Side-chain edits in a minibinder against a bacterial DinB family protein

A tryptophan on a loop is the most distinctive residue of this site on the target, a bacterial DinB family protein. Polar and charged side chains from nearby helices, strands and loops surround it. All structures and outcomes described here are computed, and none was measured.

Target sequence: MESMFKDRFYYTHKANQLVLTAMLAHRDALPDKAFGLFNHIVNAHQIWNSRINPVQQPFGVWARRELDGESQKDRDNYAFTITLLETMDLESSVSYTNSSGKAFENQIADILFHIVNHSTYHRGQIATLFRESGLQPVATDYIMLKRGN

Starting binder, 63 residues: MKIYTIEDFENEDDYYEFLDIFDDAAEEFYDKGGDVSLDDDAYNALYDQAGAEIEARLAARKA

The predicted pose of the binder on its target:
Amino acid sequence: MESMFKDRFYYTHKANQLVLTAMLAHRDALPDKAFGLFNHIVNAHQIWNSRINPVQQPFGVWARRELDGESQKDRDNYAFTITLLETMDLESSVSYTNSSGKAFENQIADILFHIVNHSTYHRGQIATLFRESGLQPVATDYIMLKRGN
Amino acid sequence: MKIYTIEDFENEDDYYEFLDIFDDAAEEFYDKGGDVSLDDDAYNALYDQAGAEIEARLAARKA
């Protein structure tokens, strides 16, 4: 389980960095929504990391930032998750509340899959916004990136 | 639509208050079967409402 997630989070980190690089190169051509979605990918990953191990203030789910710092925040999220993979019982559960104060409990392994799946989902939305803006989307298929490693 | 960042606020706590207003509204929309990432009109309307709300609160604090 640990080695599988290390592979999936390496992919997620690599894919996020590729998309961010392309967004910075085409900053003037992309709609604001593309930048907000990338902030959201970073925010959600940090929030879920914080729900598993609450050692830092969680981000706002839809907080907006300039993209200049997002590469480092994605790296920080990745490094934090690798530490979780090495130190936590991934079949154990964590309890948390959402922004409405509603209580939930989930297995750490399900949260980790959600982070990977959620990031992929929103990268797909960003790829559509690239096409709608007349730009070539970034290819981030998991299998294709894994072959290139 | 005005995009708010932490630099738009003299006091950081006011920025986090704005985020709470918007994030709560987006979550309430999700609970009703919506998703602001899929609905630009909803995203923009809820974001503008949160912006108007925090600006009104800040103005009232100065009065």

In the starting model, binder F22, V36 and Y43 gather around that tryptophan, target W62, while binder D23 hydrogen-bonds to the backbone of its loop. Each trial edits the current lead, initially this design. Edits come in pairs, so an outcome cannot be assigned to either edit alone.

Trial 1 makes D31E in helix 1 and D40T in helix 2. D31 has no stable target contact, whereas D40 forms a salt bridge with target K33. Predicted affinity is far lower, and no reliable binding pose emerges. Threonine cannot replace the charge facing K33, which may explain the loss.

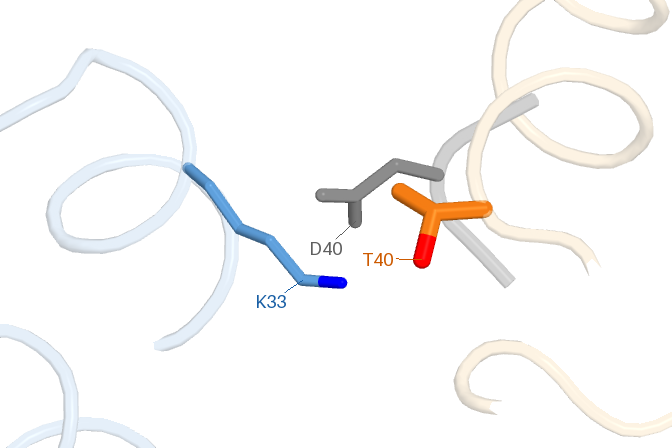
D40T beside target K33, overlaid on the earlier pose, with the old side chain gray, the new one orange and the target blue. Each close-up shows one of several predicted models, with close polar atoms joined by dashes; the text goes by what most predictions agree on, which may be fewer bonds.

Trial 2 combines I3L and D23N. I3, in the N-terminal loop, rests against target D32 and R64, and D23, in helix 1, bonds to the backbone of target V61 and W62. The modelled interface deteriorates sharply, leaving the binder's placement uncertain. Neutral asparagine probably accepts backbone hydrogen bonds less strongly than aspartate.

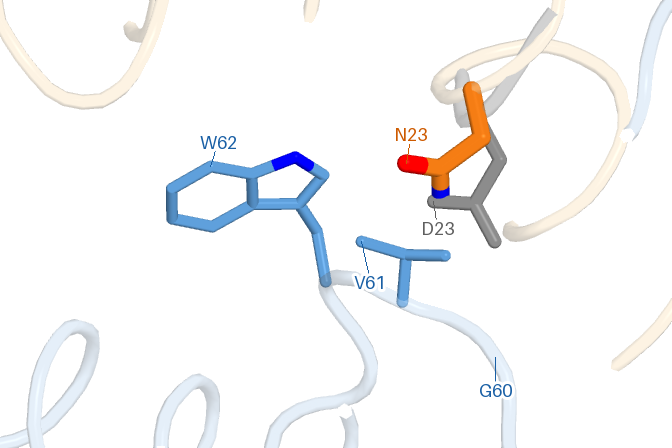
D23N with target G60, V61 and W62, overlaid on the earlier pose.

Trial 3 pairs D23K, at the same backbone contact, with Y43F, where helix 2 meets target W62. The variant comes out far behind in the prediction, without a dependable pose. Lysine cannot accept the hydrogen bonds that aspartate does, a likelier cause than the missing tyrosine hydroxyl.

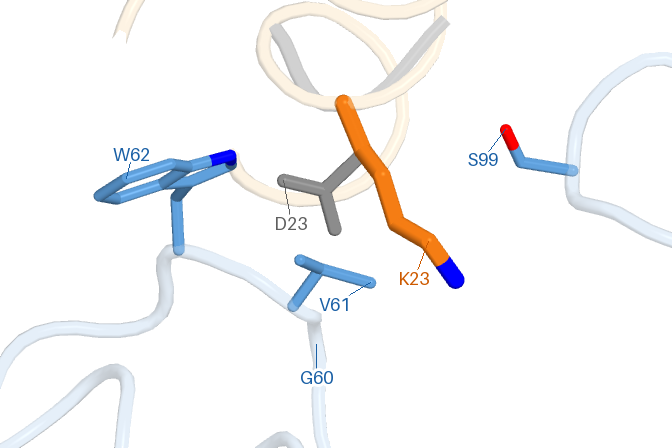
D23K with target G60, V61, W62 and S99, overlaid on the earlier pose.

Trial 4 introduces Y15F and S37E. Y15, in helix 1, grazes target A63 and R64, while S37, in the loop between the helices, hydrogen-bonds to target K33 and Q125. Predicted affinity is much lower, and the new contacts cannot be assigned. Glutamate may be too long for the space serine occupies.

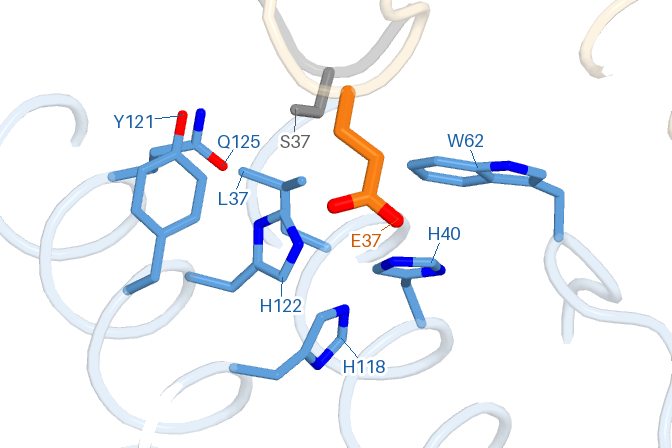
S37E near target W62, Y121, H122 and Q125, overlaid on the earlier pose.

Trial 5 makes F22Y and D24E in helix 1, where F22 lies against target W62 and D24 only brushes target S99. The modelled interface deteriorates greatly, and no pose is convincing. The added hydroxyl may be hard to accommodate beside the tryptophan.

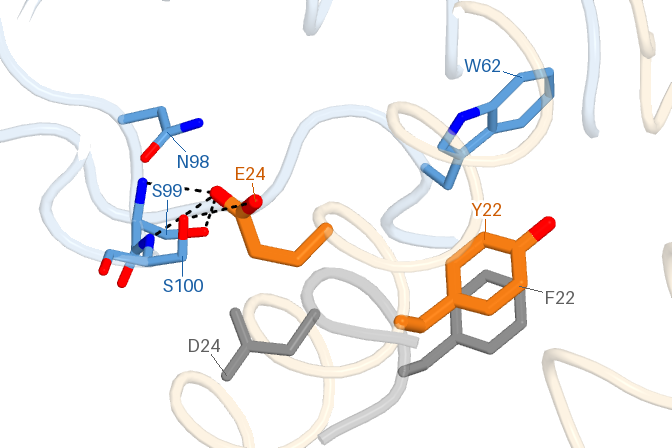
F22Y and D24E with target W62, N98, S99 and S100.

Trial 6 tests L19W and L38K. L19, in helix 1, sits against target A63, and loop residue L38 lightly contacts target K33, Y121 and Q125. The pair falls far behind in the prediction, with no settled placement. Tryptophan could crowd the target loop, and lysine could repel target K33.

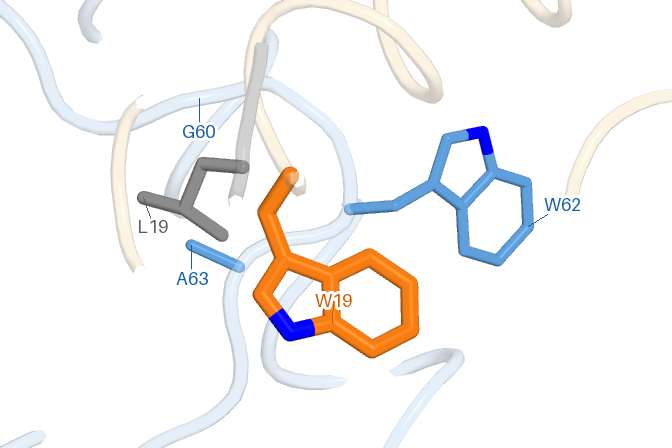
L19W with target G60, W62 and A63.

Trial 7 repeats F22Y beside target W62, now with Y47K, at a helix 2 position that skims target R64. Predicted affinity is far lower and the pose unreliable. Two losses sharing F22Y cast suspicion on the hydroxyl, although lysine near an arginine may also be unfavorable.

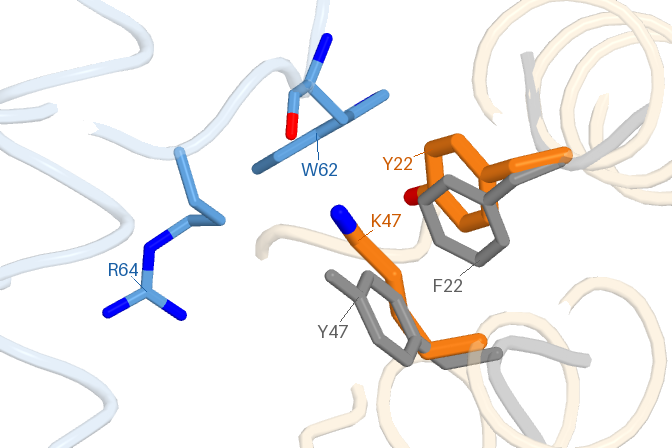
F22Y and Y47K with target W62 and R64, overlaid on the earlier pose.

Trial 8 makes I3K and L38H, replacing the isoleucine against target D32 and R64 and the leucine near target Q125. The modelled interface deteriorates severely, with no trustworthy contacts to inspect. A positive charge beside target R64 is one possible cause.

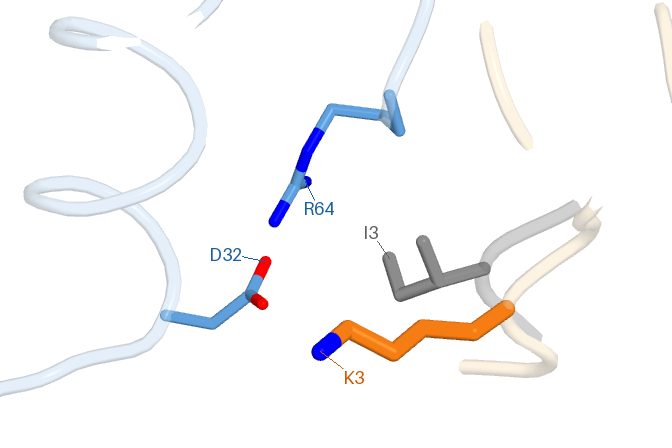
I3K with target D32 and R64, overlaid on the earlier pose.

Trial 9 changes the connecting loop with L38S and D39E. L38 makes only glancing target contacts, and D39 has none that persists. The variant comes out far behind in the prediction and lacks a clear pose. The contacts do not explain so large a loss.

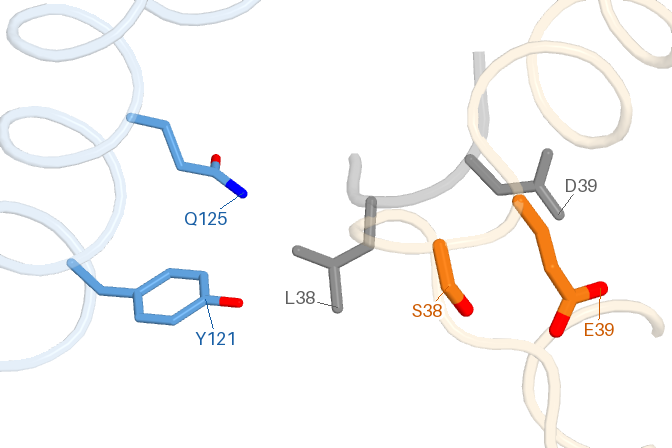
L38S and D39E with target Y121 and Q125, overlaid on the earlier pose.

Trial 10 places L19F and A26V in helix 1, where L19 meets target A63 and A26 just reaches target W62. Predicted affinity is much lower, and the binding mode is unresolved. Both edits add bulk, which may hold the helix away from the target loop.

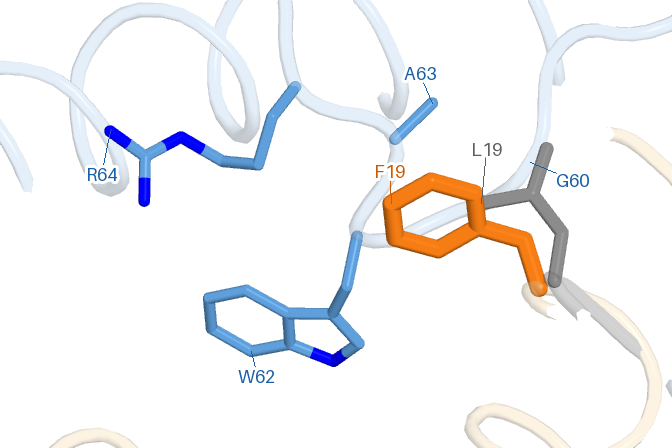
L19F with target G60, W62, A63 and R64, overlaid on the earlier pose.

Trial 11 makes Y4F and Y16N. Loop residue Y4 grazes target R64, and Y16, in helix 1, has no lasting target contact. The modelled interface improves, and this variant becomes the current lead. Neither edited residue gains a contact, but binder Y15 now rests on target A63 and hydrogen-bonds to the backbone of target R64, while binder D23 loses its contacts with target V61. The benefit seems indirect, perhaps a small shift in how helix 1 sits.

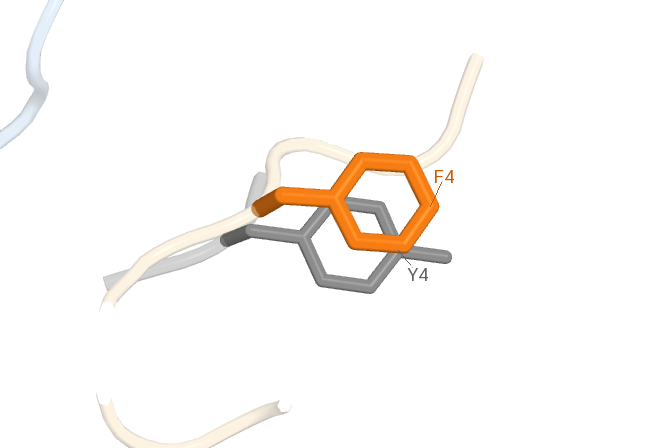
Y4F, with no target residue close enough to be drawn.

Trial 12 applies F22L and Y43L to the new lead, replacing two rings that contact target W62. Predicted affinity is far lower, with no credible pose. Leucine is hydrophobic but lacks a flat aromatic surface, which the tryptophan may require of its neighbors.

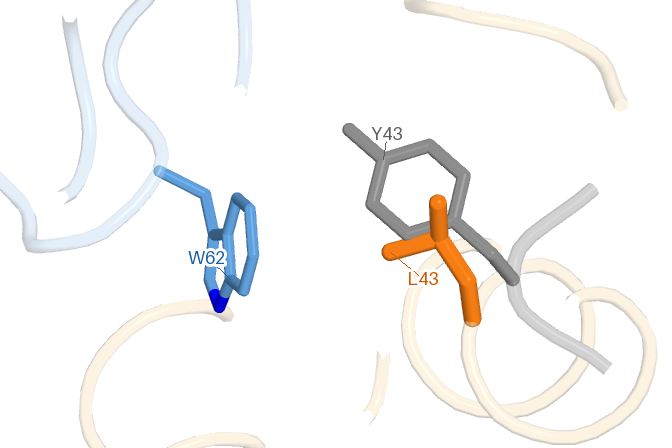
Y43L with target W62.

Trial 13 combines I3V and L19T, at the positions touching target D32 and R64 and target A63, respectively. The variant comes out far ahead in the prediction and becomes the current lead. V3 keeps only the R64 contact, and T19 still meets A63. Binder D23 regains its packing and backbone hydrogen bond with target V61 and also reaches target G60. Binder Y15 no longer rests on A63, and the backbone of binder S37 loses its bond to target Q125. Smaller side chains may let helix 1 settle against the target loop, consistent with the losses seen with large rings at position 19.

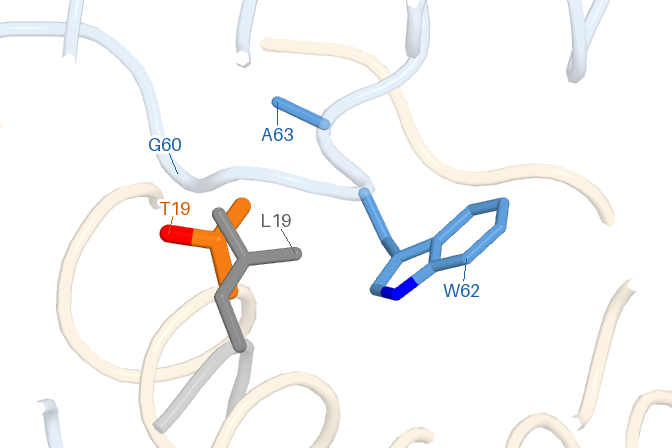
L19T with target G60, W62 and A63.

Trial 14 introduces F4E and Y15V. F4 lightly contacts target R64, and Y15 hydrogen-bonds to that residue's backbone. The modelled interface deteriorates sharply, and the pose becomes uncertain. Valine has neither the reach nor the hydroxyl of tyrosine, and loss of that hydroxyl could also have mattered with Y15F.

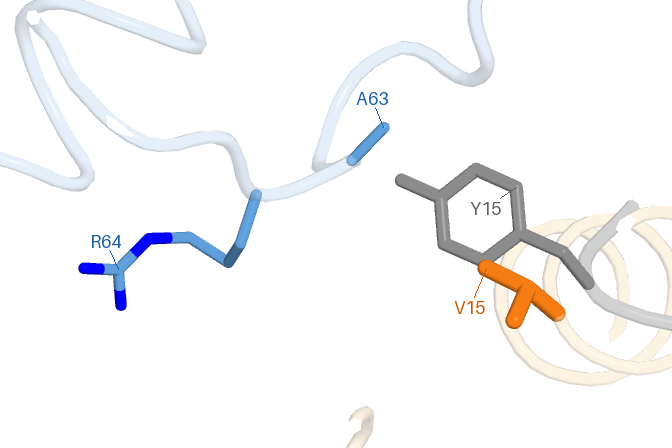
Y15V with target A63 and R64.

Trial 15 tests V3L and S37Y. V3 lies against target R64, while S37 bonds to target K33 through its backbone and to target Q125 through its side chain. Predicted affinity is much lower, without a reliable placement. As with glutamate, a large residue at position 37 probably does not fit.

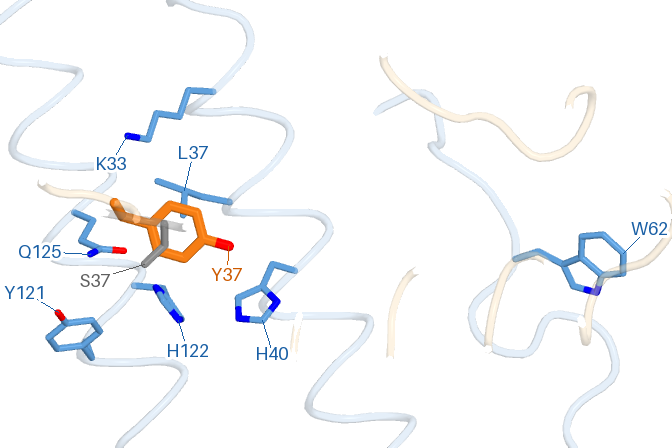
S37Y among target K33, W62, Y121, H122 and Q125.

Trial 16 makes V3Y and V36I, at loop positions that contact target R64 and W62, respectively. The variant comes out behind in the prediction. Y3 touches target D32 and R64 and hydrogen-bonds to target E66, and I36 stays on W62, but binder D40 loses its packing against target K33. The added bulk may shift the binder enough to outweigh the new contacts.

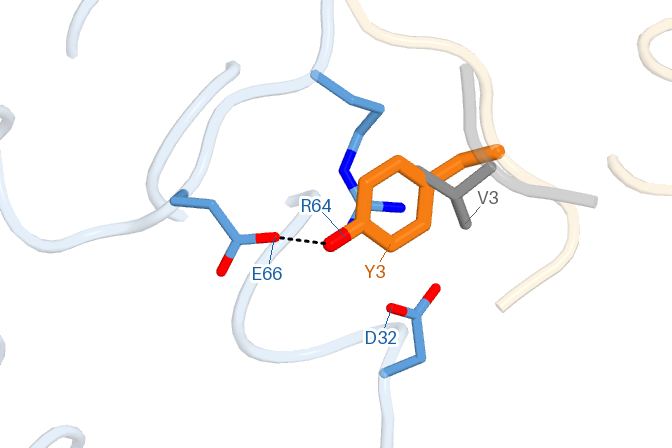
V3Y with target D32, R64 and E66.

Trial 17 pairs F22I and E27K in helix 1. F22 adjoins target W62, and E27 hydrogen-bonds to target N98 and S99. The modelled interface deteriorates greatly, leaving no dependable pose. Losing either the aromatic ring or the hydrogen-bond acceptor could be responsible, and lysine may also repel nearby target K102.

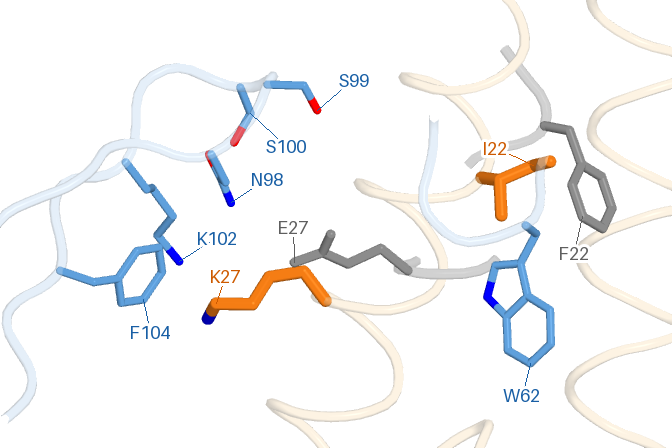
F22I and E27K with target W62, N98, S99 and K102.

The best design overall is that of trial 13. It carries I3V, Y4F, Y16N and L19T, and its predicted affinity is far higher than that of the starting binder.

Final sequence: MKVFTIEDFENEDDYNEFTDIFDDAAEEFYDKGGDVSLDDDAYNALYDQAGAEIEARLAARKA

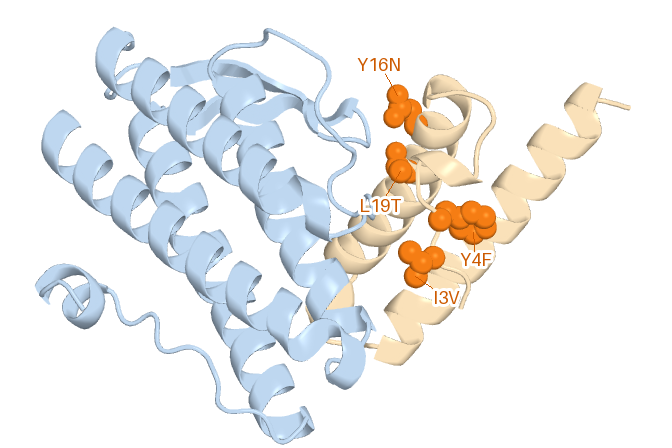
The final complex, with the target pale blue, the binder pale orange and the side chains that differ from the start as orange spheres.

The predictions favor a binder that surrounds target W62 with aromatic F22 and Y43 and a compact V36, and that grips the backbone of the same target loop through D23 and Y15. Beside these, they favor the small, branched V3 and T19 against target R64 and A63. Polar binder residues complete the modelled interface: D24 bonds to target S99, E27 to target N98 and S99, and a small S37 to target K33 and Q125, while D31 and D40 form salt bridges with target K102 and K33.

With the caution that every edit was tested alongside another, the predictions argue against bulk at binder positions 19 and 37, against replacing phenylalanine at 22 or tyrosine at 15 and 43, and against removing or reversing the negative charges at 23, 27 and 40.